# Mutating a helical minibinder against a bacterial four-helix bundle

The target was a bacterial four-helix bundle protein. Its binding site lay mostly along helices, where aromatic, aliphatic and small polar side chains were accompanied by charges of both signs.

Target sequence: MRYENLEVWQRSFRLSIKIYKTFEQLKDFGLKDQMCRASVSVPSNIAEGFERESDKEKARFLVIAKGSLGELKTQLMIATELAYISKEDSLLIINECELIGKMLGSLIRTLKSCS

Starting binder, 63 residues: SYEEKLFEAFEEYVKALRVLREAAERLREGSGSEEEYERARADFRRAERPLARAMRRYIRSQN

A model of the two together, with the target as the first chain:
């Protein structure tokens, strides 16, 4: 499995686990479900992209993955405002989202310039 | 191991997502059916539960 060796995939997979663990006891089931789904969407779209042969298709799925990170970041900001997570813990997770987003952006640029 | 089972559930989830996207594309191109698409969508939704379950088991195994 080629994508599981990618650092960006590994980080996004660990992020998904972190989201599940962080909100395991949350009783706001609607927000919990949305955050969990958004978090899993990131490694899922990276995996889908790297199963494709064309750089154009790879880039398309990485753009979708980057959109899911934006969704997750917004949901984390909402969770912070509702006091479901501390500001400190939320910032640590948001910083990881931003790092993964930068890695995806760099890959997208590379894939589009090599097509 | 719990990690292996989590990765297996994730792989099945991604495969179901790929099938759904391919069925959607065939429908748009006129080479597929709405019945095929709806079946793939239902299969994808059913793959979510095993993944969520595998996540919970993995997390609990780390305690």
């Amino acid at each position: 499995m080629r994508y599981e060796n990618l650092e960006v995939w590994q980080r996004s997979f660990r992020l998904s686990i972190k989201i599940y663990k962080t909100f395991e006891q949350l009783k706001d089931f609607g927000l919990k479900d949305q955050m969990c789904r958004a978090s899993v969407s990131v490694p899922s779209n990276i995996a889908e992209g790297f199963e494709r042969e064309s750089d154009k298709e790879k880039a398309r799925f990485l753009v979708i993955a980057k959109g899911s990170l934006g969704e997750l970041k917004t949901q984390l900001m909402i969770a912070t405002e509702l006091a479901y997570i501390s500001k400190e813990d939320s910032l640590l997770i948001i910083n990881e989202c931003e790092l993964i987003g930068k890695m995806l952006g760099s890959l997208i640029r590379t894939l589009k310039s090599c097509s | 191991s719990y990690e292996e089972k989590l990765f297996e559930a994730f792989e099945e989830y991604v495969k179901a997502l790929r099938v759904l996207r391919e069925a959607a594309e065939r429908l748009r191109e006129g080479s597929g059916s709405e019945e095929e698409y709806e079946r793939a969508r239902a299969d994808f939704r059913r793959a979510e539960r095993p993944l969520a379950r595998a996540m919970r088991r993995y997390i609990r195994s780390q305690n």

All structures and binding effects here were computed rather than measured, and may be mistaken.

On the binder's first helix, L6, F7, F10, Y13 and V14 covered a target surface that included Y3, W9, F13, V40 and A47. On its second, M55, Y58 and I59 gathered around target I17. Each candidate was made from, and compared with, the best design so far, called the template. Mutations always refer to the binder.

## Candidate 1: E22D/E25D

Two first-helix glutamates, neither in steady contact with the target, were shortened to aspartate. The candidate was a better predicted binder and became the template. Binder D22 formed a salt bridge with target R52, and D25 another with target R60, despite lying near target E57. The shorter side chains probably placed their carboxylates more suitably, although the two contributions were not separated.

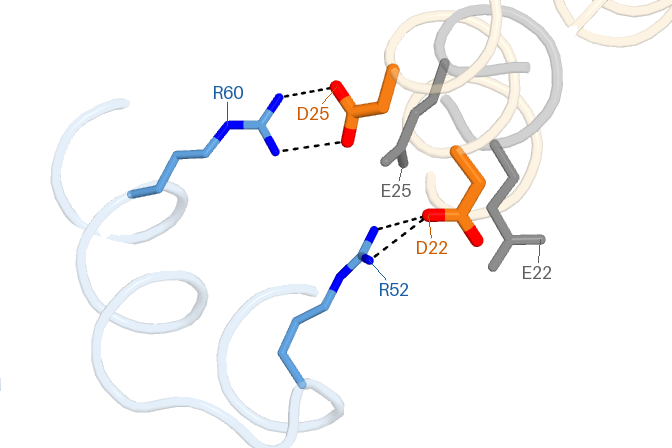
E22D/E25D beside target R52 and R60, with old side chains gray, new ones orange and target residues blue. Here and below, any dashes link polar atoms that lie close in one sampled model; the text counts only contacts that most of the models share.

## Candidate 2: L51E

Binder L51, on the second helix, rested against target V40. Replacing it with glutamate was predicted to weaken binding greatly. E51 still reached that valine, but binder A52 lost contact with target Y20. The likely cost was stripping water from a charged group beside a nonpolar surface.

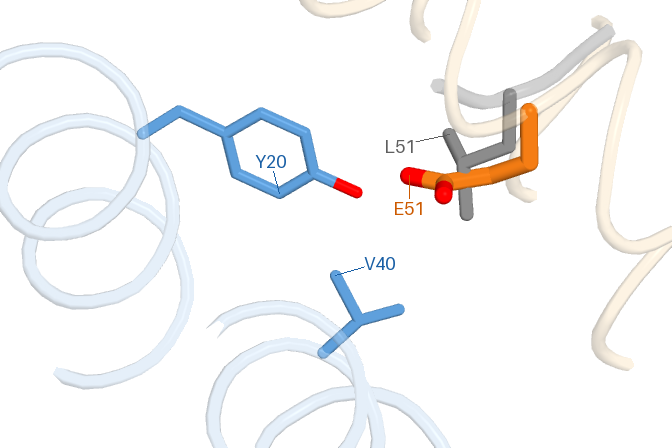
L51E with target Y20 and V40.

## Candidate 3: D25Q

Neutral glutamine replaced binder D25, the partner of target R60. The result was inferior by the score. Q25 made no lasting contact, and binder Y13 and L17 drew away from target S44. Losing the salt bridge apparently outweighed any relief from repulsion by target E57.

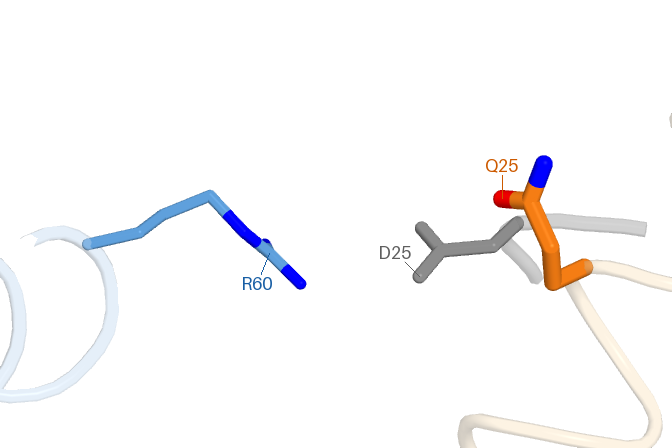
D25Q with target R60.

## Candidate 4: Y13H/I59V

Binder Y13 lay against target V40 and S44, and binder I59 against target I17, Y20 and K21. Making both smaller left predicted binding about the same, and the template was retained. H13 kept target V40 and hydrogen-bonded to target S44. V59 lost target I17, while binder R56 gained target Y20, so small gains and losses may have balanced.

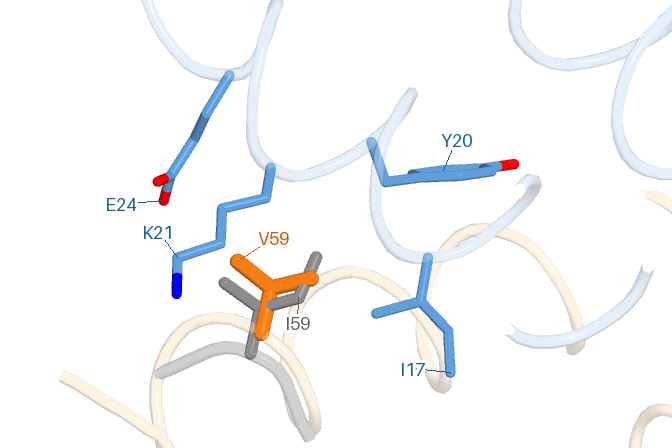
I59V with target I17, Y20, K21 and E24.

## Candidate 5: L17T/R21L

On the first helix, L17 touched target S44 and R21 touched target F61. Mutating them to threonine and leucine gave a much poorer predicted binder. L21 retained its neighbor, but T17 only grazed the serine. Threonine's shorter reach and lower helix propensity may have been responsible, though neither mutation was tested alone.

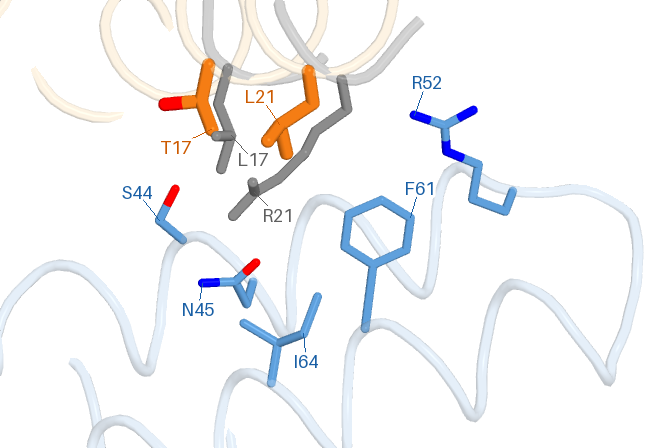
L17T/R21L with target S44, N45, R52, F61 and I64.

## Candidate 6: A52P

Proline replaced A52, a second-helix residue lying against target Y20. By the model, this candidate was less likely to bind. P52 scarcely reached the tyrosine, and binder Y13 and L17 lost target S44. Proline lacks the amide hydrogen used in helical hydrogen bonds, so it may have distorted the helix and shifted the fit.

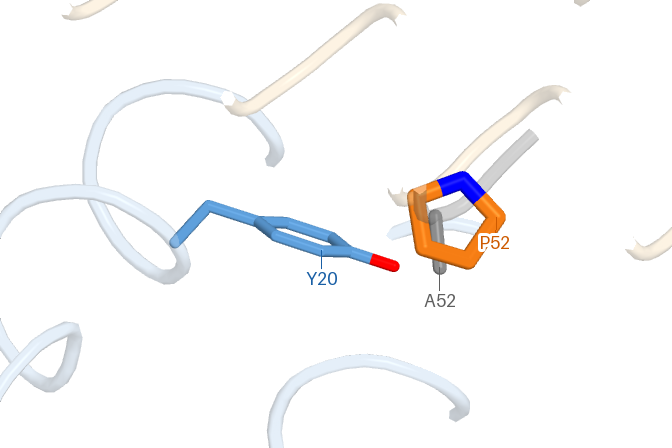
A52P with target Y20.

## Candidate 7: R21F

Binder R21, which leaned on target F61, was changed to phenylalanine. The mutation was predicted to strengthen binding and joined D22 and D25 in the template. F21 contacted both F61 and I64 of the target, and binder R18 gained a salt bridge with target E48. An aromatic ring probably suited this hydrophobic patch better than a flexible, charged chain.

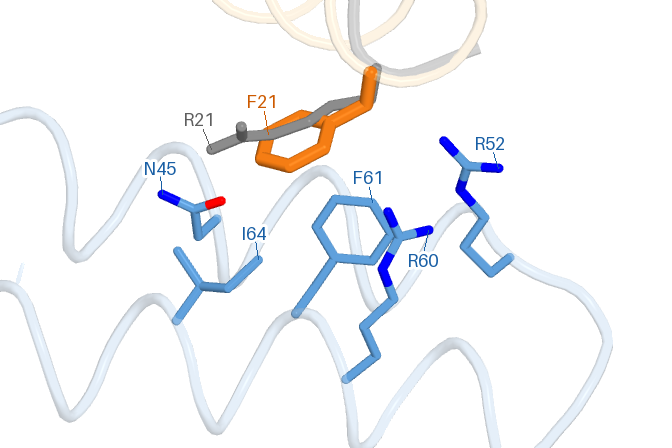
R21F with target N45, R52, R60, F61 and I64.

## Candidate 8: R53K

Lysine replaced R53, which had no stable target partner from its place on the second helix. The candidate was level with the template by the score and was not kept. K53 also found no partner, as might be expected of a conservative exchange outside the interface. The salt bridge from binder R60 to target E24 disappeared without evident cost.

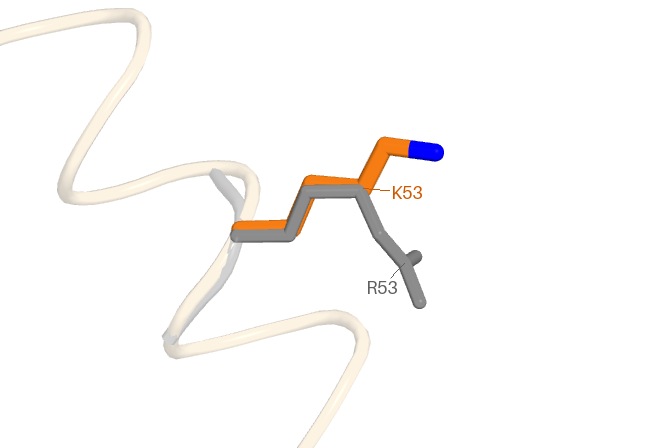
R53K, with no target residue near enough to draw.

## Candidate 9: D25H/R45E

Binder D25 paired with target R60, whereas R45, on the second helix, sat near the like-charged target R37. Changing them to histidine and glutamate was predicted to weaken binding sharply. Neither new residue held a target contact, and binder F21 exchanged target I64 for target R52 and R60. As with D25Q, the missing salt bridge was a plausible cause, although R45E could have contributed.

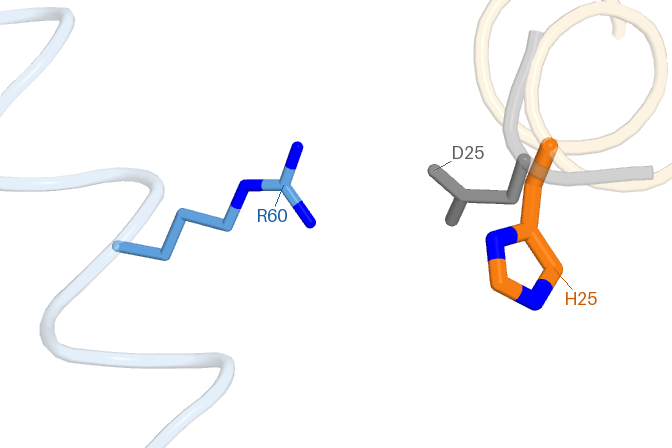
D25H with target R60.

## Candidate 10: R18N/M55Y

Binder R18 formed salt bridges with target E48 and E51, while M55 nestled among target S16, I17 and Y20. With asparagine and tyrosine in their places, the candidate was far less likely to bind, by the model. It could not be placed reliably on the target, so its contacts were unknown. Lost charge pairing, crowding by the rigid tyrosine ring, or both could have explained the result.

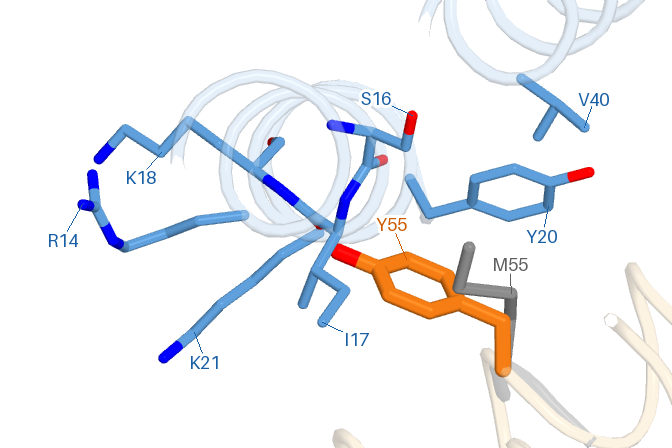
M55Y overlaid on the template's pose, with target R14, S16, I17, K18, Y20, K21 and V40.

## Candidate 11: E11R/A24G

On the first helix, E11 paired with target R2, and A24 had no regular contact. Reversing the charge of one and trimming the other to glycine made little difference to predicted binding, and neither was adopted. R11 bridged to target E4 instead, while G24 stayed free. One ion pair seemingly substituted for another.

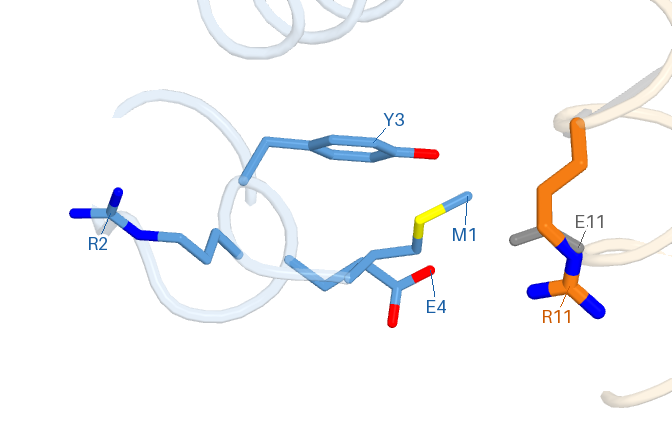
E11R with target M1, R2, Y3 and E4.

## Candidate 12: E48T

Threonine replaced the binder's E48, a second-helix residue salt-bridged to target R37. This produced a poorer predicted binder. T48 had no steady partner and no other contacts changed, which pointed to the lost charge pair as the cause.

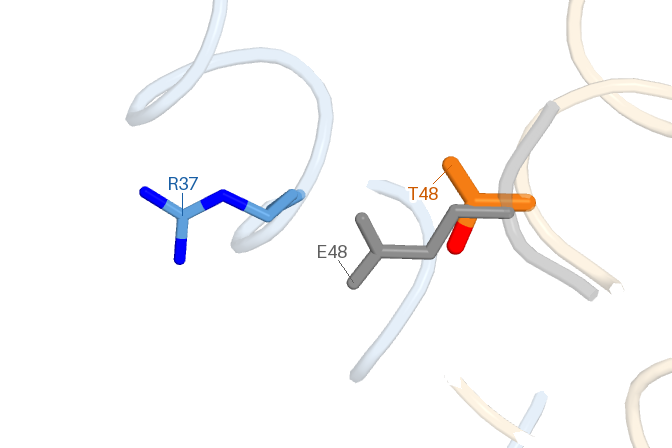
E48T with target R37.

## Candidate 13: A24G/I59V

Two earlier mutations were combined, at binder A24, which lacked a steady contact, and I59, which touched target I17, Y20 and K21. The candidate was comparable by the score, so the template stood. G24 remained unengaged, V59 again lost target I17, and binder R56 again met target Y20. Position 59 appeared to tolerate a smaller hydrophobic residue.

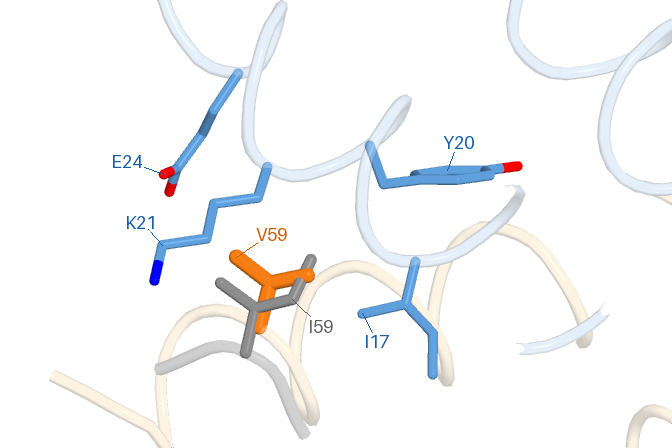
I59V beside target I17, Y20, K21 and E24.

## Candidate 14: Y13Q/F21W

Glutamine replaced binder Y13, which covered target V40 and S44, and tryptophan replaced F21, which covered target F61 and I64. The pair was far inferior by the score. Q13 hydrogen-bonded to target S44 but left the valine, while W21 kept both neighbors and hydrogen-bonded to target N45. Second-helix contacts with target S16 and E24 also vanished. Reduced packing at 13 or excess bulk at 21 may have outweighed the new hydrogen bonds.

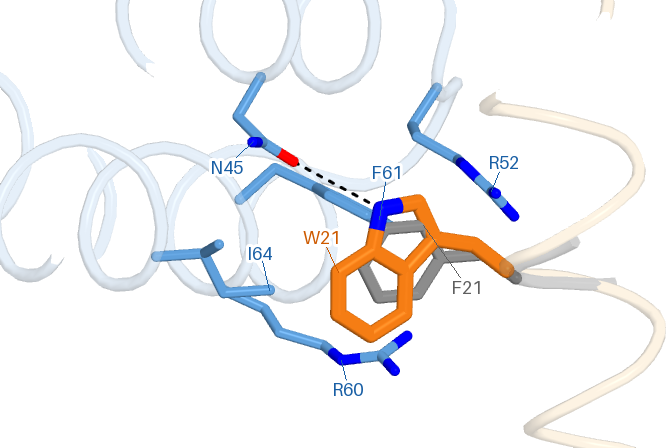
F21W with target N45, R52, R60, F61 and I64.

## Candidate 15: E38R/E48D

On the second helix, the unengaged E38 became arginine, and E48, the partner of target R37, became aspartate. Predicted binding was essentially unchanged, and the template stayed. R38 found no partner, D48 preserved the salt bridge, and binder E11 lost its link to target R2. Set beside E48T, this suggested that charge mattered more than length at position 48.

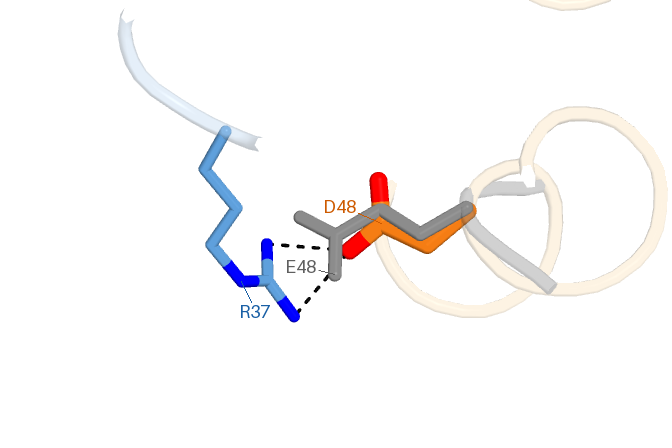
E48D with target R37.

## Candidate 16: D25G/R45P

Glycine replaced binder D25, paired with target R60, and proline replaced R45, near target R37. The candidate was a far poorer predicted binder. Neither new residue engaged the target, and the bridge from binder E11 to target R2 was also lost. Both substitutions tend to destabilize helices, which may have compounded the loss of the aspartate.

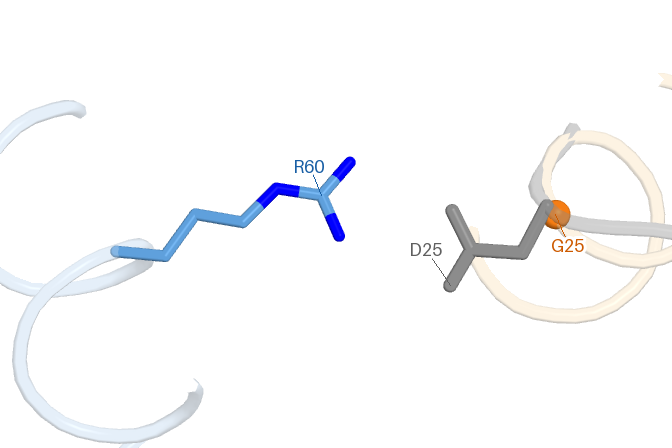
D25G with target R60.

## Candidate 17: R60A

The binder's own R60, near the end of the second helix, formed a salt bridge with target E24. With alanine there, the candidate was about as likely to bind, by the model, and was not carried forward. A60 made no steady contact, and binder E11 parted from target R2. Both bridges seemed dispensable, perhaps because water competed well for these charges.

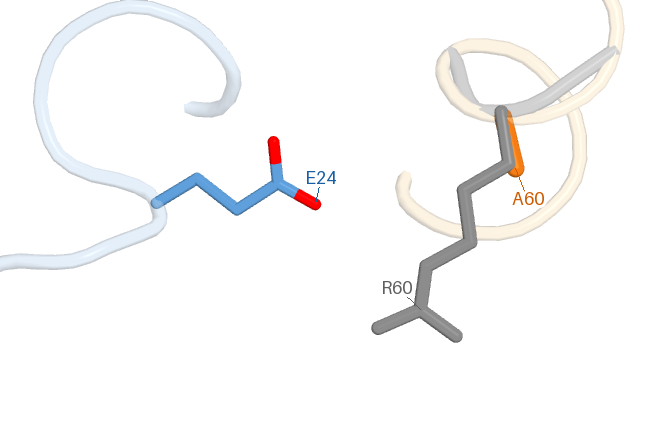
R60A with target E24.

## Candidate 18: E29D

First-helix E29, without a consistent target contact, was shortened to aspartate. The result was neither superior nor inferior by the score, and the template was kept. D29 acquired no partner, and the link between binder R60 and target E24 lapsed. Shortening an acid apparently offered little when it created no new pairing.

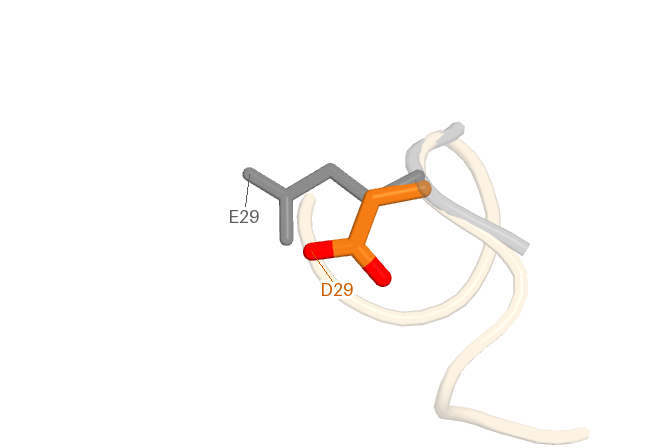
E29D, with no target residue close enough to show.

## Candidate 19: L6Q/V14A

Binder L6 lay against target F13 and I17, and V14 against target S44 and A47. Substituting glutamine and alanine was predicted to weaken binding severely. No dependable bound arrangement emerged, so contacts could not explain the result. Making one residue polar and the other smaller probably eroded the first helix's hydrophobic face, in unknown proportions.

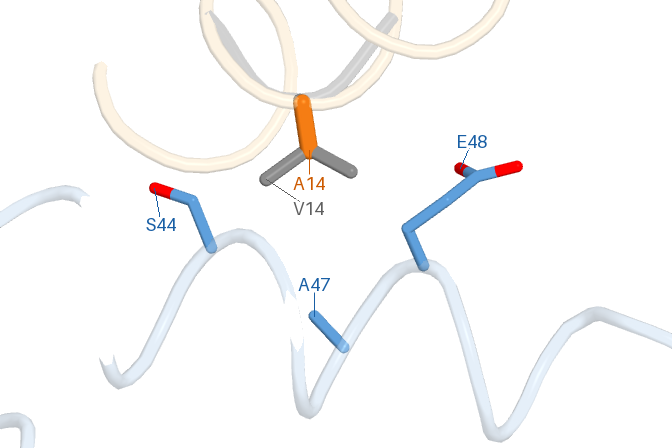
V14A overlaid on the template's pose, with target S44, A47 and E48.

## What the predictions favored

The best design was candidate 7, carrying E22D/E25D and R21F. It was a far better predicted binder than the starting design, with a confidently modelled interface.

Final sequence: SYEEKLFEAFEEYVKALRVLFDAADRLREGSGSEEEYERARADFRRAERPLARAMRRYIRSQN

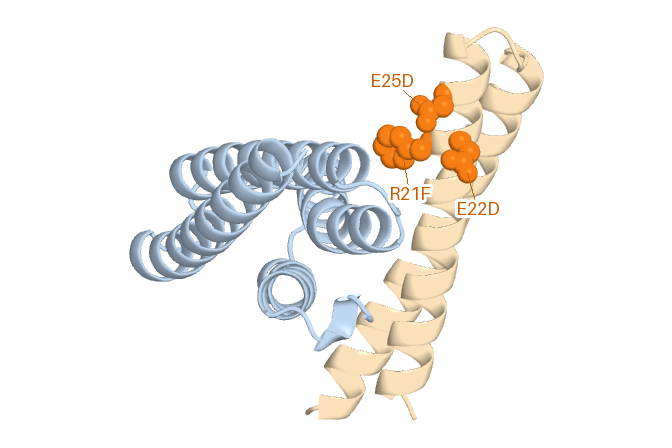
The final complex, with the target pale blue, the binder pale orange and the side chains changed by R21F/E22D/E25D as orange spheres.

The predictions favored a broad hydrophobic face built from both helices. Binder L6, F7, F10, Y13, V14 and L17 supplied one side, and L51, A52, M55, Y58 and I59 the other, although F7, F10 and Y58 were never varied. Phenylalanine at 21 extended this face across target F61 and I64.

Around that face, the model preferred acids opposite target arginines: aspartates at 22 and 25 for target R52 and R60, and either acid at 48 for target R37. Binder R18 paired with target E48 and E51, but its contribution, like that of D22, was never isolated. Binder positions 11, 24, 29, 38, 53, 59 and 60 tolerated the substitutions tried.

The clearest things to avoid were an acid at 51, loss of the acid at 25 or 48, and proline within the second helix. Double mutants also cautioned against making the nonpolar face smaller or more polar, and against larger rings at 21 or 55. Where the interface could be modelled, extra polar contacts did not reliably make up for disturbed packing.